Designing a minibinder against a CRM domain-containing protein

The target was a CRM domain-containing protein, possibly just one domain of it, with this sequence: MIQLSSKERAFLRKLAHNLEPIVRIGKDGIDENVLKSIAEVVKKRELIKVKILQNSSVEIDREMADEIARDTKSVFVDRIGKILIFFKPKTTKDAKITPEFNEFRKSRKNKR

The starting minibinder had this sequence: QEEEEYDYETVFNLTYNVVEEVSKKYGGKPTRRMALKVLKKLKKQGLDDDDFYETAEDLADELYANGEAEEYAEEIEEEEFYAELEELESQ

Folding the sequences together gives this model.
């Protein structure tokens, strides 16, 4: 469970800016199938947007976001309206977001 | 099926972040030697993105709980550090 600083959250939010939501939560809310989909996609793409549709009864709060992150082995980054942003670091050489995140952290801390 | 070709600089940086957070709980100071020790243990168990953070956290806690942190308290020189990473990648 990686811990994100405010600046790290802002950096990831910036990287997510042009991403399209890839998972949607409708009126059936958050069930096992939705969580499985989020887990699979965030593992592959590292940084994703989840959109809560207008017909959903799901309340958008920190507790819901933390539960989703826990259940999907990812980290809650931020919320922008009905959009939730999640990040899961990827350790393989085909990773695209995680190396940028690590470079940002390295340059800010200046001790790696 | 994708092959496990790991980016060890990325893996190290993620491991270091875990060690840094665990060190705060014990009032200690993270070092690259501690993170390398944890990373070597992670590699022996098999690197797995799904369990990476939980495993790294447990291993880092173990270092402190067992009194091993002092053994790795000394910072590593930059040249030696990159030699260690290269060795891990070649194994």
């Amino acid at each position: 469970m990686i811990q994100l600083s405010s600046k790290e959250r802002a950096f990831l939010r910036k990287l997510a800016h042009n991403l399209e939501p890839i998972v949607r939560i409708g009126k059936d809310g958050i069930d096992e199938n939705v969580l499985k989909s989020i887990a699979e996609v965030v593992k592959k793409r590292e940084l994703i947007k989840v959109k809560i549709l207008q017909n959903s009864s799901v309340e958008i709060d920190r507790e819901m976001a933390d539960e989703i992150a826990r259940d999907t082995k990812s980290v809650f980054v931020d919320r922008i309206g009905k959009i939730l942003i999640f990040f899961k670091p990827k350790t393989t050489k085909d990773a695209k977001i995680t190396p940028e995140f690590n470079e940002f952290r390295k340059s800010r801390k200046n001790k790696r | 099926q994708e092959e496990e070709e790991y980016d060890y600089e990325t893996v190290f940086n993620l491991t270091y972040n875990v060690v840094e957070e665990v060190s705060k709980k014990y009032g200690g100071k993270p070092t690259r030697r501690m993170a390398l020790k944890v990373l070597k243990k992670l590699k022996k168990q098999g690197l797995d993105d799904d369990d990476f953070y939980e495993t790294a956290e447990d291993l880092a806690d173990e270092l402190y709980a067992n009194g091993e942190a002092e053994e790795y308290a000394e910072e590593i020189e930059e040249e030696e550090f990159y030699a260690e990473l290269e060795e891990l990648e070649s194994q």

All structures here were computed, as was every verdict on whether a change strengthened, weakened or maintained binding, and none was measured.

We began with T10R in the binder's first helix, and predicted affinity was lower than for the starting design. Thr10 had only grazed the target's Lys90, Thr98, Pro99 and Asn102, and with arginine there the complex could not be modelled reliably. A long, positive side chain may have been hard to accommodate so near a target lysine. The starting design remained the parent, the best so far and the basis for the next change.

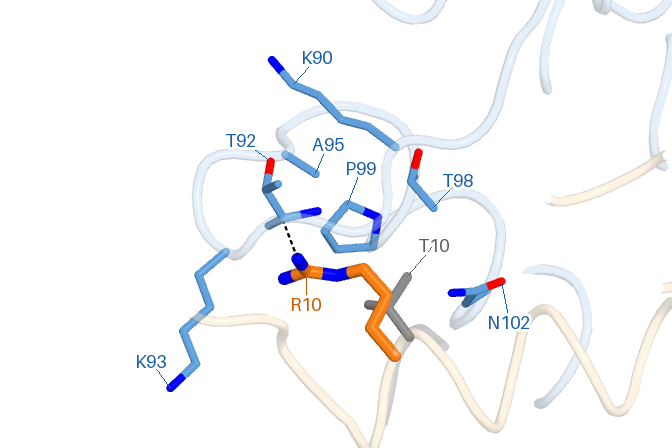
T10R near the target's Lys90, Thr98, Pro99 and Asn102, with the old side chain in gray, the new one in orange and target residues in blue. Throughout, dashed lines are the polar contacts of just the one model drawn; the description keeps to bonds found in a majority of the models.

With Y16L, in the same helix, computed binding stayed about level. The binder's Tyr16 had rested against the target's Arg112, whereas leucine found no consistent partner. That contact apparently contributed little, and the parent was kept.

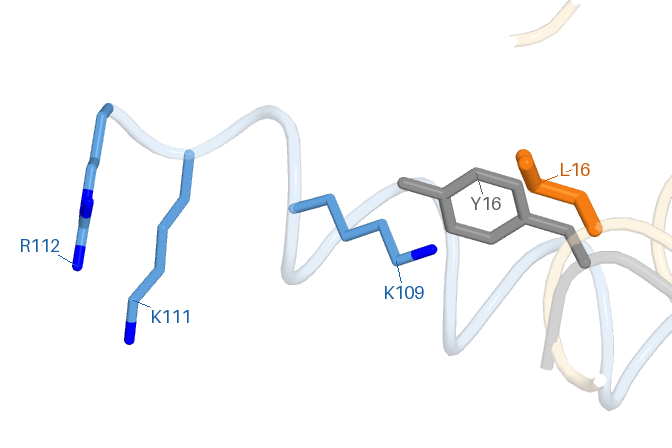
Y16L beside the target's Lys109, Lys111 and Arg112.

Next came N13D, also in the first helix, and predicted affinity was higher. Asn13 had lain against the target's Asn102. Aspartate, nearly the same shape but negatively charged, kept that contact and added salt bridges to the target's Lys106 and Arg112. It also sat near the target's Glu103, but the attraction to the basic residues presumably outweighed that repulsion. This design became the parent.

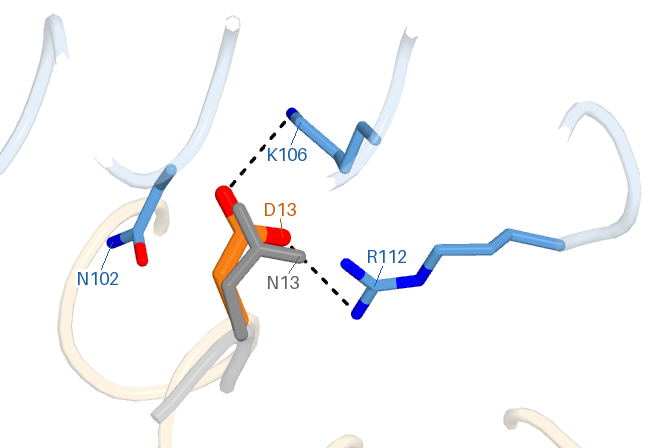
N13D with the target's Asn102, Lys106 and Arg112.

The pair L14E and E89Y sent computed binding sharply down. In the parent, Leu14 of the first helix touched the target's Pro89, and Glu89 of the fifth formed a salt bridge with the target's Lys93. The new design gave no trustworthy arrangement of the two chains. Putting a charge against a nonpolar proline could have been costly, as could removing the lysine's partner, and the two effects could not be separated. Both changes were dropped.

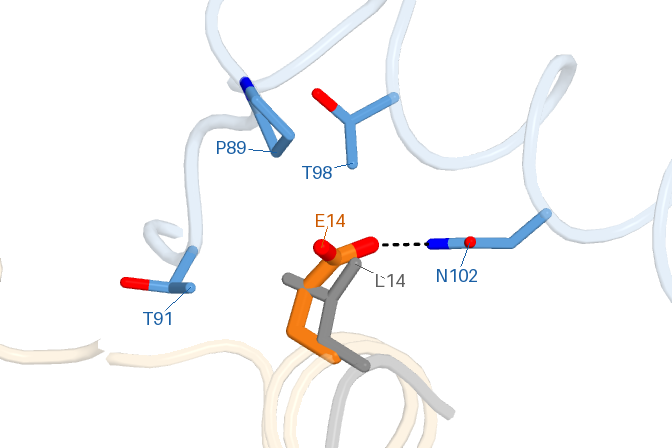
L14E amid the target's Pro89, Thr91, Thr98 and Asn102.

E5D, in the binder's N-terminal loop, left predicted affinity essentially unchanged. Glu5 had lain alongside the target's Lys93, hydrogen bonded to it backbone to backbone. The shorter aspartate did the same and added a salt bridge to that lysine. Ion pairs at a protein surface compete with water, which may be why this one brought no clear gain. The parent stayed.

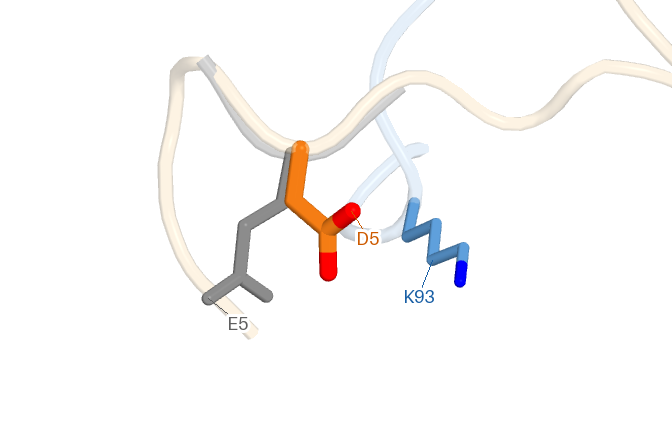
E5D next to the target's Lys93.

Back in the first helix, N17Y made no real difference to computed binding. Asn17 had touched the target's Arg105. Tyrosine did too, while reaching the target's Ile2 and hydrogen bonding to the backbone of Gln3. Meanwhile the binder's Asp13 lost its salt bridge to Arg112, and its Asp50 lost a close contact with Lys73. Gains and losses may have cancelled, and we continued with asparagine.

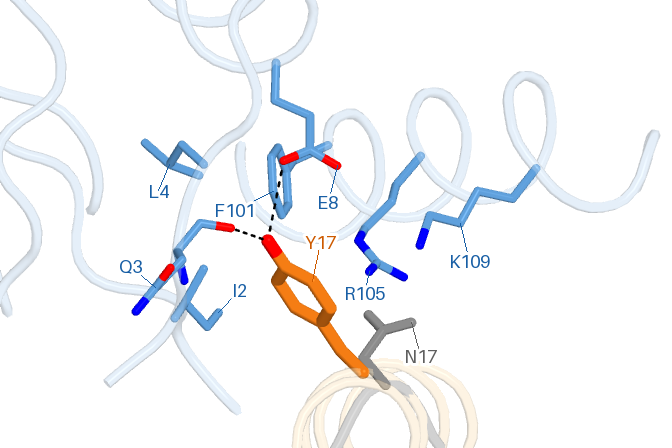
N17Y with target residues including Ile2, Gln3 and Arg105.

When D7N and E84M were made together, predicted affinity was much the same as the parent's. Asp7, in the N-terminal loop, had a backbone hydrogen bond to the target's Thr91 and leaned on Lys93, and asparagine preserved both. Position 84, in the fifth helix, had no lasting target contact before or after. Neither change was carried forward from this design.

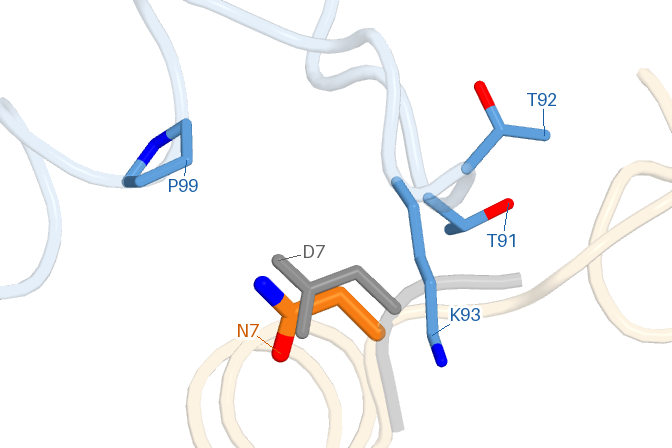
D7N by the target's Thr91, Thr92 and Lys93.

Computed binding went down with V11F and Y16Q, both in the first helix. Val11 had touched the target's Thr91 and Tyr16 its Arg112, but the altered binder could not be placed with confidence. Since leucine had been tolerated at position 16, crowding by the rigid ring at position 11 was a reasonable suspicion, though glutamine could not be excluded as the cause. The parent stood.

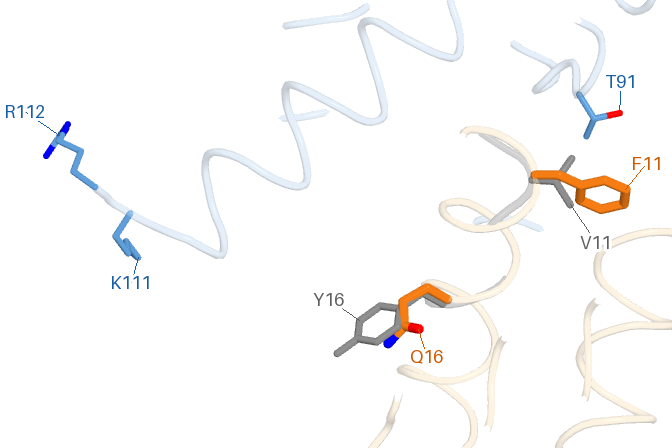
V11F and Y16Q with the target's Thr91, Lys111 and Arg112.

For V11M with L63F, computed binding went up. Methionine, longer and more flexible than valine, kept the contact with the target's Thr91. Position 63, in the third helix, did not engage the target as either residue. Elsewhere, the binder's Asp50 traded a salt bridge with Lys43 for one with Lys73 and gained a backbone hydrogen bond involving Lys88, while Asp13 lost its bridge to Arg112. The binder may have settled a little differently, but neither change could be credited alone. Both entered the new parent.

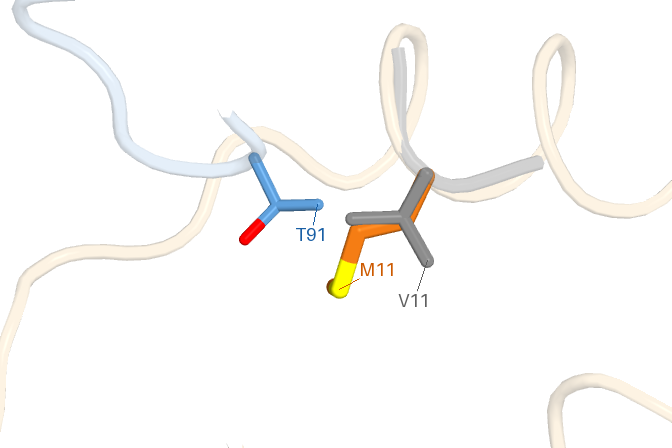
V11M against the target's Thr91.

Combining M11F with E89K made predicted affinity much lower. Phenylalanine still met the target's Thr91, as methionine had, but lysine at binder position 89 gave up the salt bridge to the target's Lys93. The binder's Tyr6 also lost touch with Thr92, and Asp50 lost its bridge to Lys73, although Asp48 gained one to Lys43. Both the ring and the charge reversal were plausible causes, since each position had already figured in an unfavorable pair. We kept the parent.

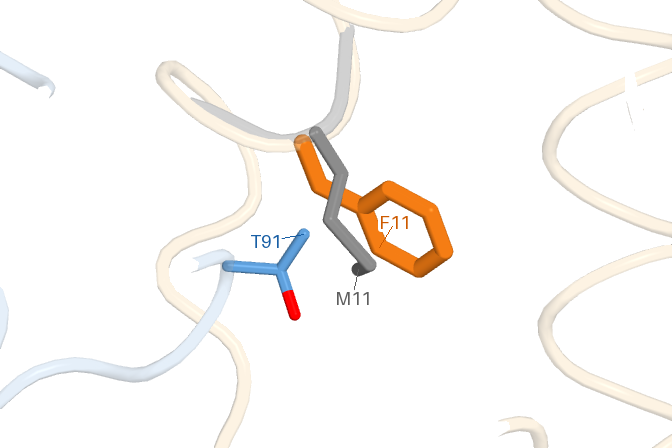
M11F at the target's Thr91.

Y6L, a single change in the N-terminal loop, brought a large fall in computed binding. The ring of Tyr6 had lain across the target's Thr91 and Thr92, while leucine only brushed these residues and Lys93. In the third helix, the binder's Asp49 lost contact with Lys90, and Asp50 lost its salt bridges to Lys73 and Lys88 while gaining one to Lys43. A broad, flat side chain here seemed to help seat the binder on this target loop. Tyrosine was retained.

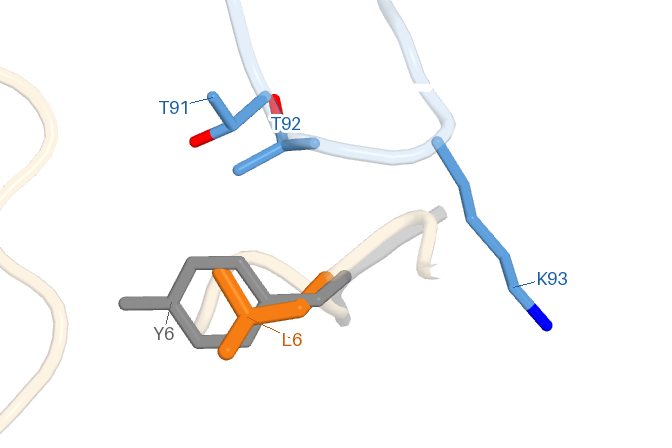
Y6L alongside the target's Thr91, Thr92 and Lys93.

Predicted affinity was far lower with L14M and Y53F. The binder's Leu14 had touched the target's Pro89 and Thr98, and methionine kept Pro89 but exchanged Thr98 for Thr91. In the third helix, phenylalanine kept Tyr53's contacts with the target's Met1 and Ile2 and added Pro89. The binder also lost contacts with Lys73, Lys90 and Lys109. Leucine's branched shape may have mattered, but that could not be disentangled from removing the tyrosine hydroxyl. Neither change was kept.

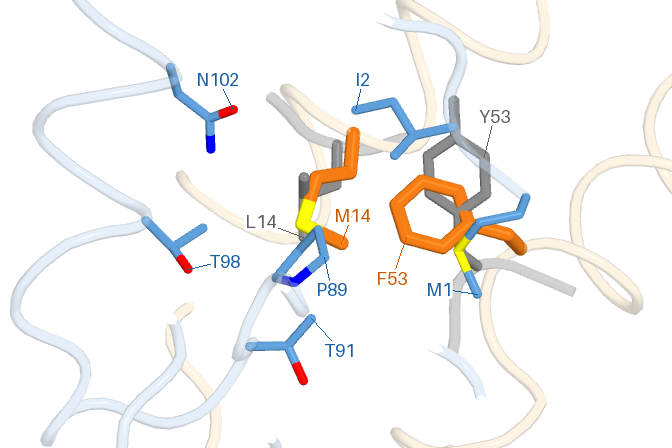
L14M and Y53F with the target's Met1, Ile2, Pro89, Thr91 and Thr98.

We then saw D7N on its own, and predicted affinity was higher. As before, asparagine kept aspartate's backbone hydrogen bond to the target's Thr91 and its contact with Lys93, so the contacts did not explain the gain. The earlier neutral result had involved both E84M and a different parent, and either could have accounted for the difference. Asn7 was carried forward.

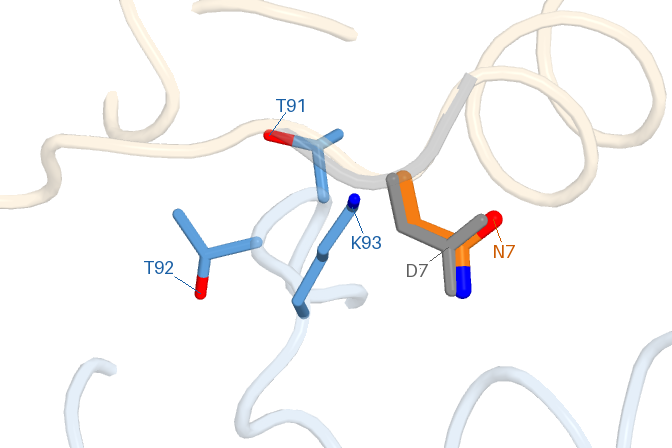
D7N with the target's Thr91, Thr92 and Lys93.

M34L in the second helix and F81R in the fifth together took computed binding up. Neither position made a persistent contact with the target, before or after. An effect on the binder's own fold or surface was possible, but the interface offered no explanation, and the two changes were not tested apart. This design became the parent.

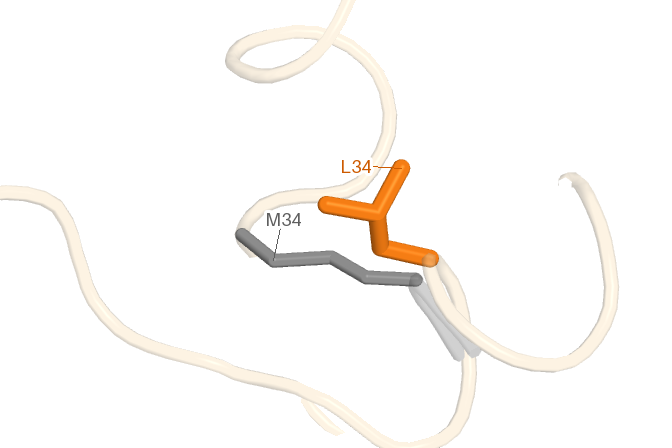
M34L in the binder, with no target residue near enough to be drawn.

With Y6F and E57M, predicted affinity held about steady. Phenylalanine covered the target's Thr91 and Thr92 as Tyr6 had, suggesting that the ring mattered more than its hydroxyl. In the third helix, Glu57 had touched the target's Met1 and hydrogen bonded to its backbone, and methionine gave up both interactions with no evident net cost. The parent was left as it was.

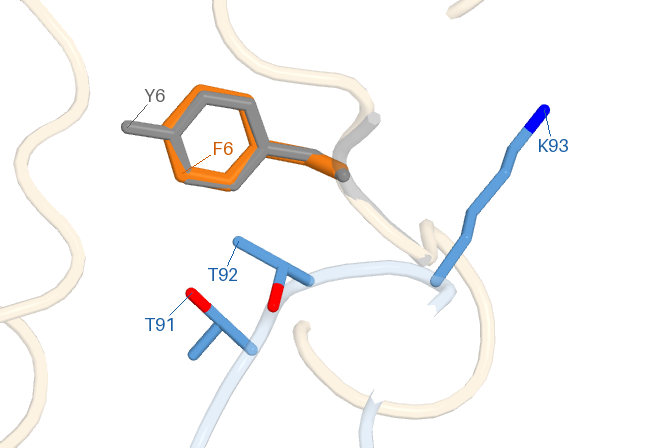
Y6F beside the target's Thr91, Thr92 and Lys93.

Y6L was then made in this newer parent, and computed binding went steeply down. Leucine again only skimmed the target's Thr91, Thr92 and Lys93, and this time the binder's Asp49 lost its contact with Thr92. The same result in two backgrounds, together with the tolerance for phenylalanine, argued for an aromatic ring at this position. Tyr6 stayed.

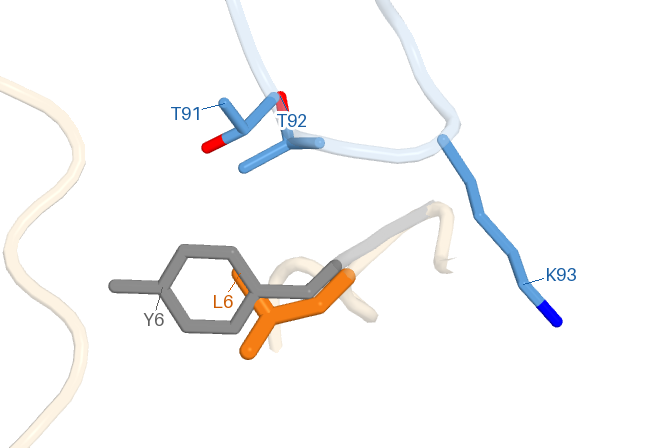
Y6L near the target's Thr91, Thr92 and Lys93.

The changes E21Q and Y53M gave higher predicted affinity. Glu21, in the first helix, had hardly reached the target's first three residues, whereas neutral glutamine settled against Ile2 and Gln3 and hydrogen bonded to the Gln3 backbone. Met53 kept tyrosine's contacts with the target's Met1 and Ile2 and extended to Pro89, a nonpolar patch suited to a flexible hydrophobic side chain. The binder's Glu20 also gained a salt bridge to Arg105. Phe53 had reached Pro89 too, in a design that fared poorly, so that contact was no guarantee of improvement. The credit belonged to the pair, and both were adopted.

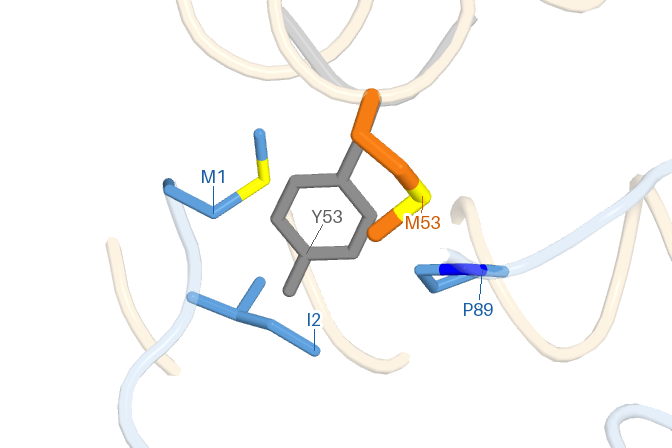
Y53M with the target's Met1, Ile2 and Pro89.

N7T together with V18A left predicted affinity much lower. Threonine kept the backbone hydrogen bond to the target's Thr91 but lost Asn7's contact with Lys93. In the first helix, Val18 had lightly touched the target's Ile2, and alanine had no stable contact. A branched side chain may have suited the loop poorly, or the smaller alanine may have loosened the binder's packing, and this design could not distinguish the two. The parent was kept.

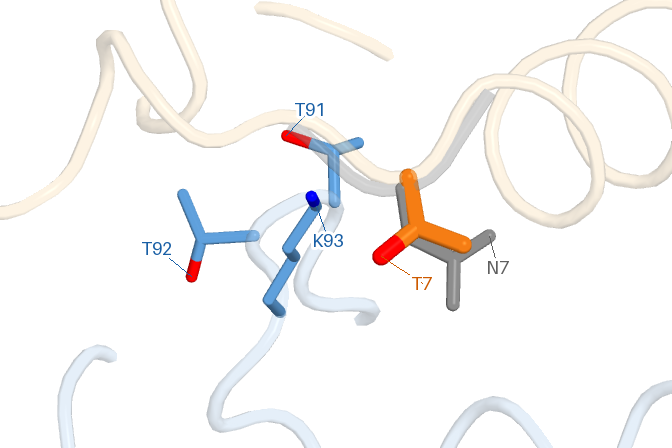
N7T by the target's Thr91, Thr92 and Lys93.

The best design overall was therefore the one that introduced E21Q and Y53M, and it also carried D7N, V11M, N13D, M34L, L63F and F81R. Its predicted affinity was far higher than the starting design's, and its interface was modelled with confidence. Its sequence was: QEEEEYNYETMFDLTYNVVEQVSKKYGGKPTRRLALKVLKKLKKQGLDDDDFMETAEDLADEFYANGEAEEYAEEIEEEERYAELEELESQ

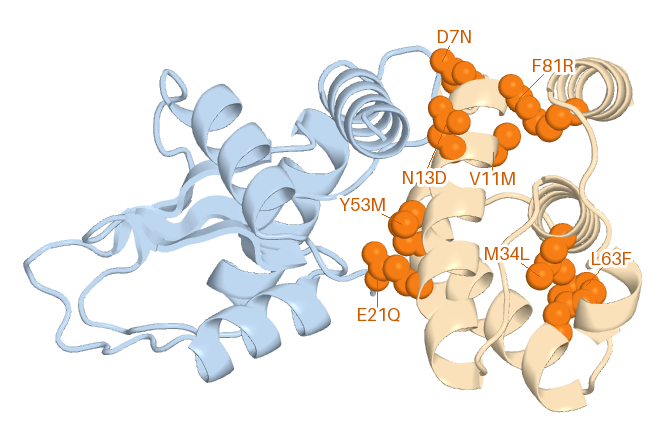
The final complex, with the target in pale blue, the binder in pale orange and side chains that differ from the start as orange spheres.

So what did this target want from a binder? The predictions favored, first, a close fit along the target loop from Pro89 to Lys93. Binder positions 5 and 7 supplied backbone hydrogen bonds, with either acidic residue serving at 5 and asparagine preferred at 7. Between them, position 6 called for an aromatic ring over Thr91 and Thr92. Met11, Phe52 and the hydrogen bonds of Asp49 also converged on the target's Thr91, while Leu14 met Pro89 and Thr98.

Second, the predictions favored acidic side chains facing the target's basic residues: Asp13 toward Lys106, Glu20 toward Arg105 and Lys109, and Asp50 and Asp51 toward the lysines at 73 and 88. Only Asp13 was tested directly, and an added salt bridge at position 5 had brought no clear benefit. Third, at the target's N-terminus, they favored polar, uncharged Gln21 together with hydrophobic Met53.

The clearest things to avoid were leucine at binder position 6 and arginine at 10. Replacing Leu14 or Glu89, placing phenylalanine at 11, and combining Thr7 with Ala18 also went with lower predicted affinity, though these were only ever seen in paired changes and so remained less certain cautions.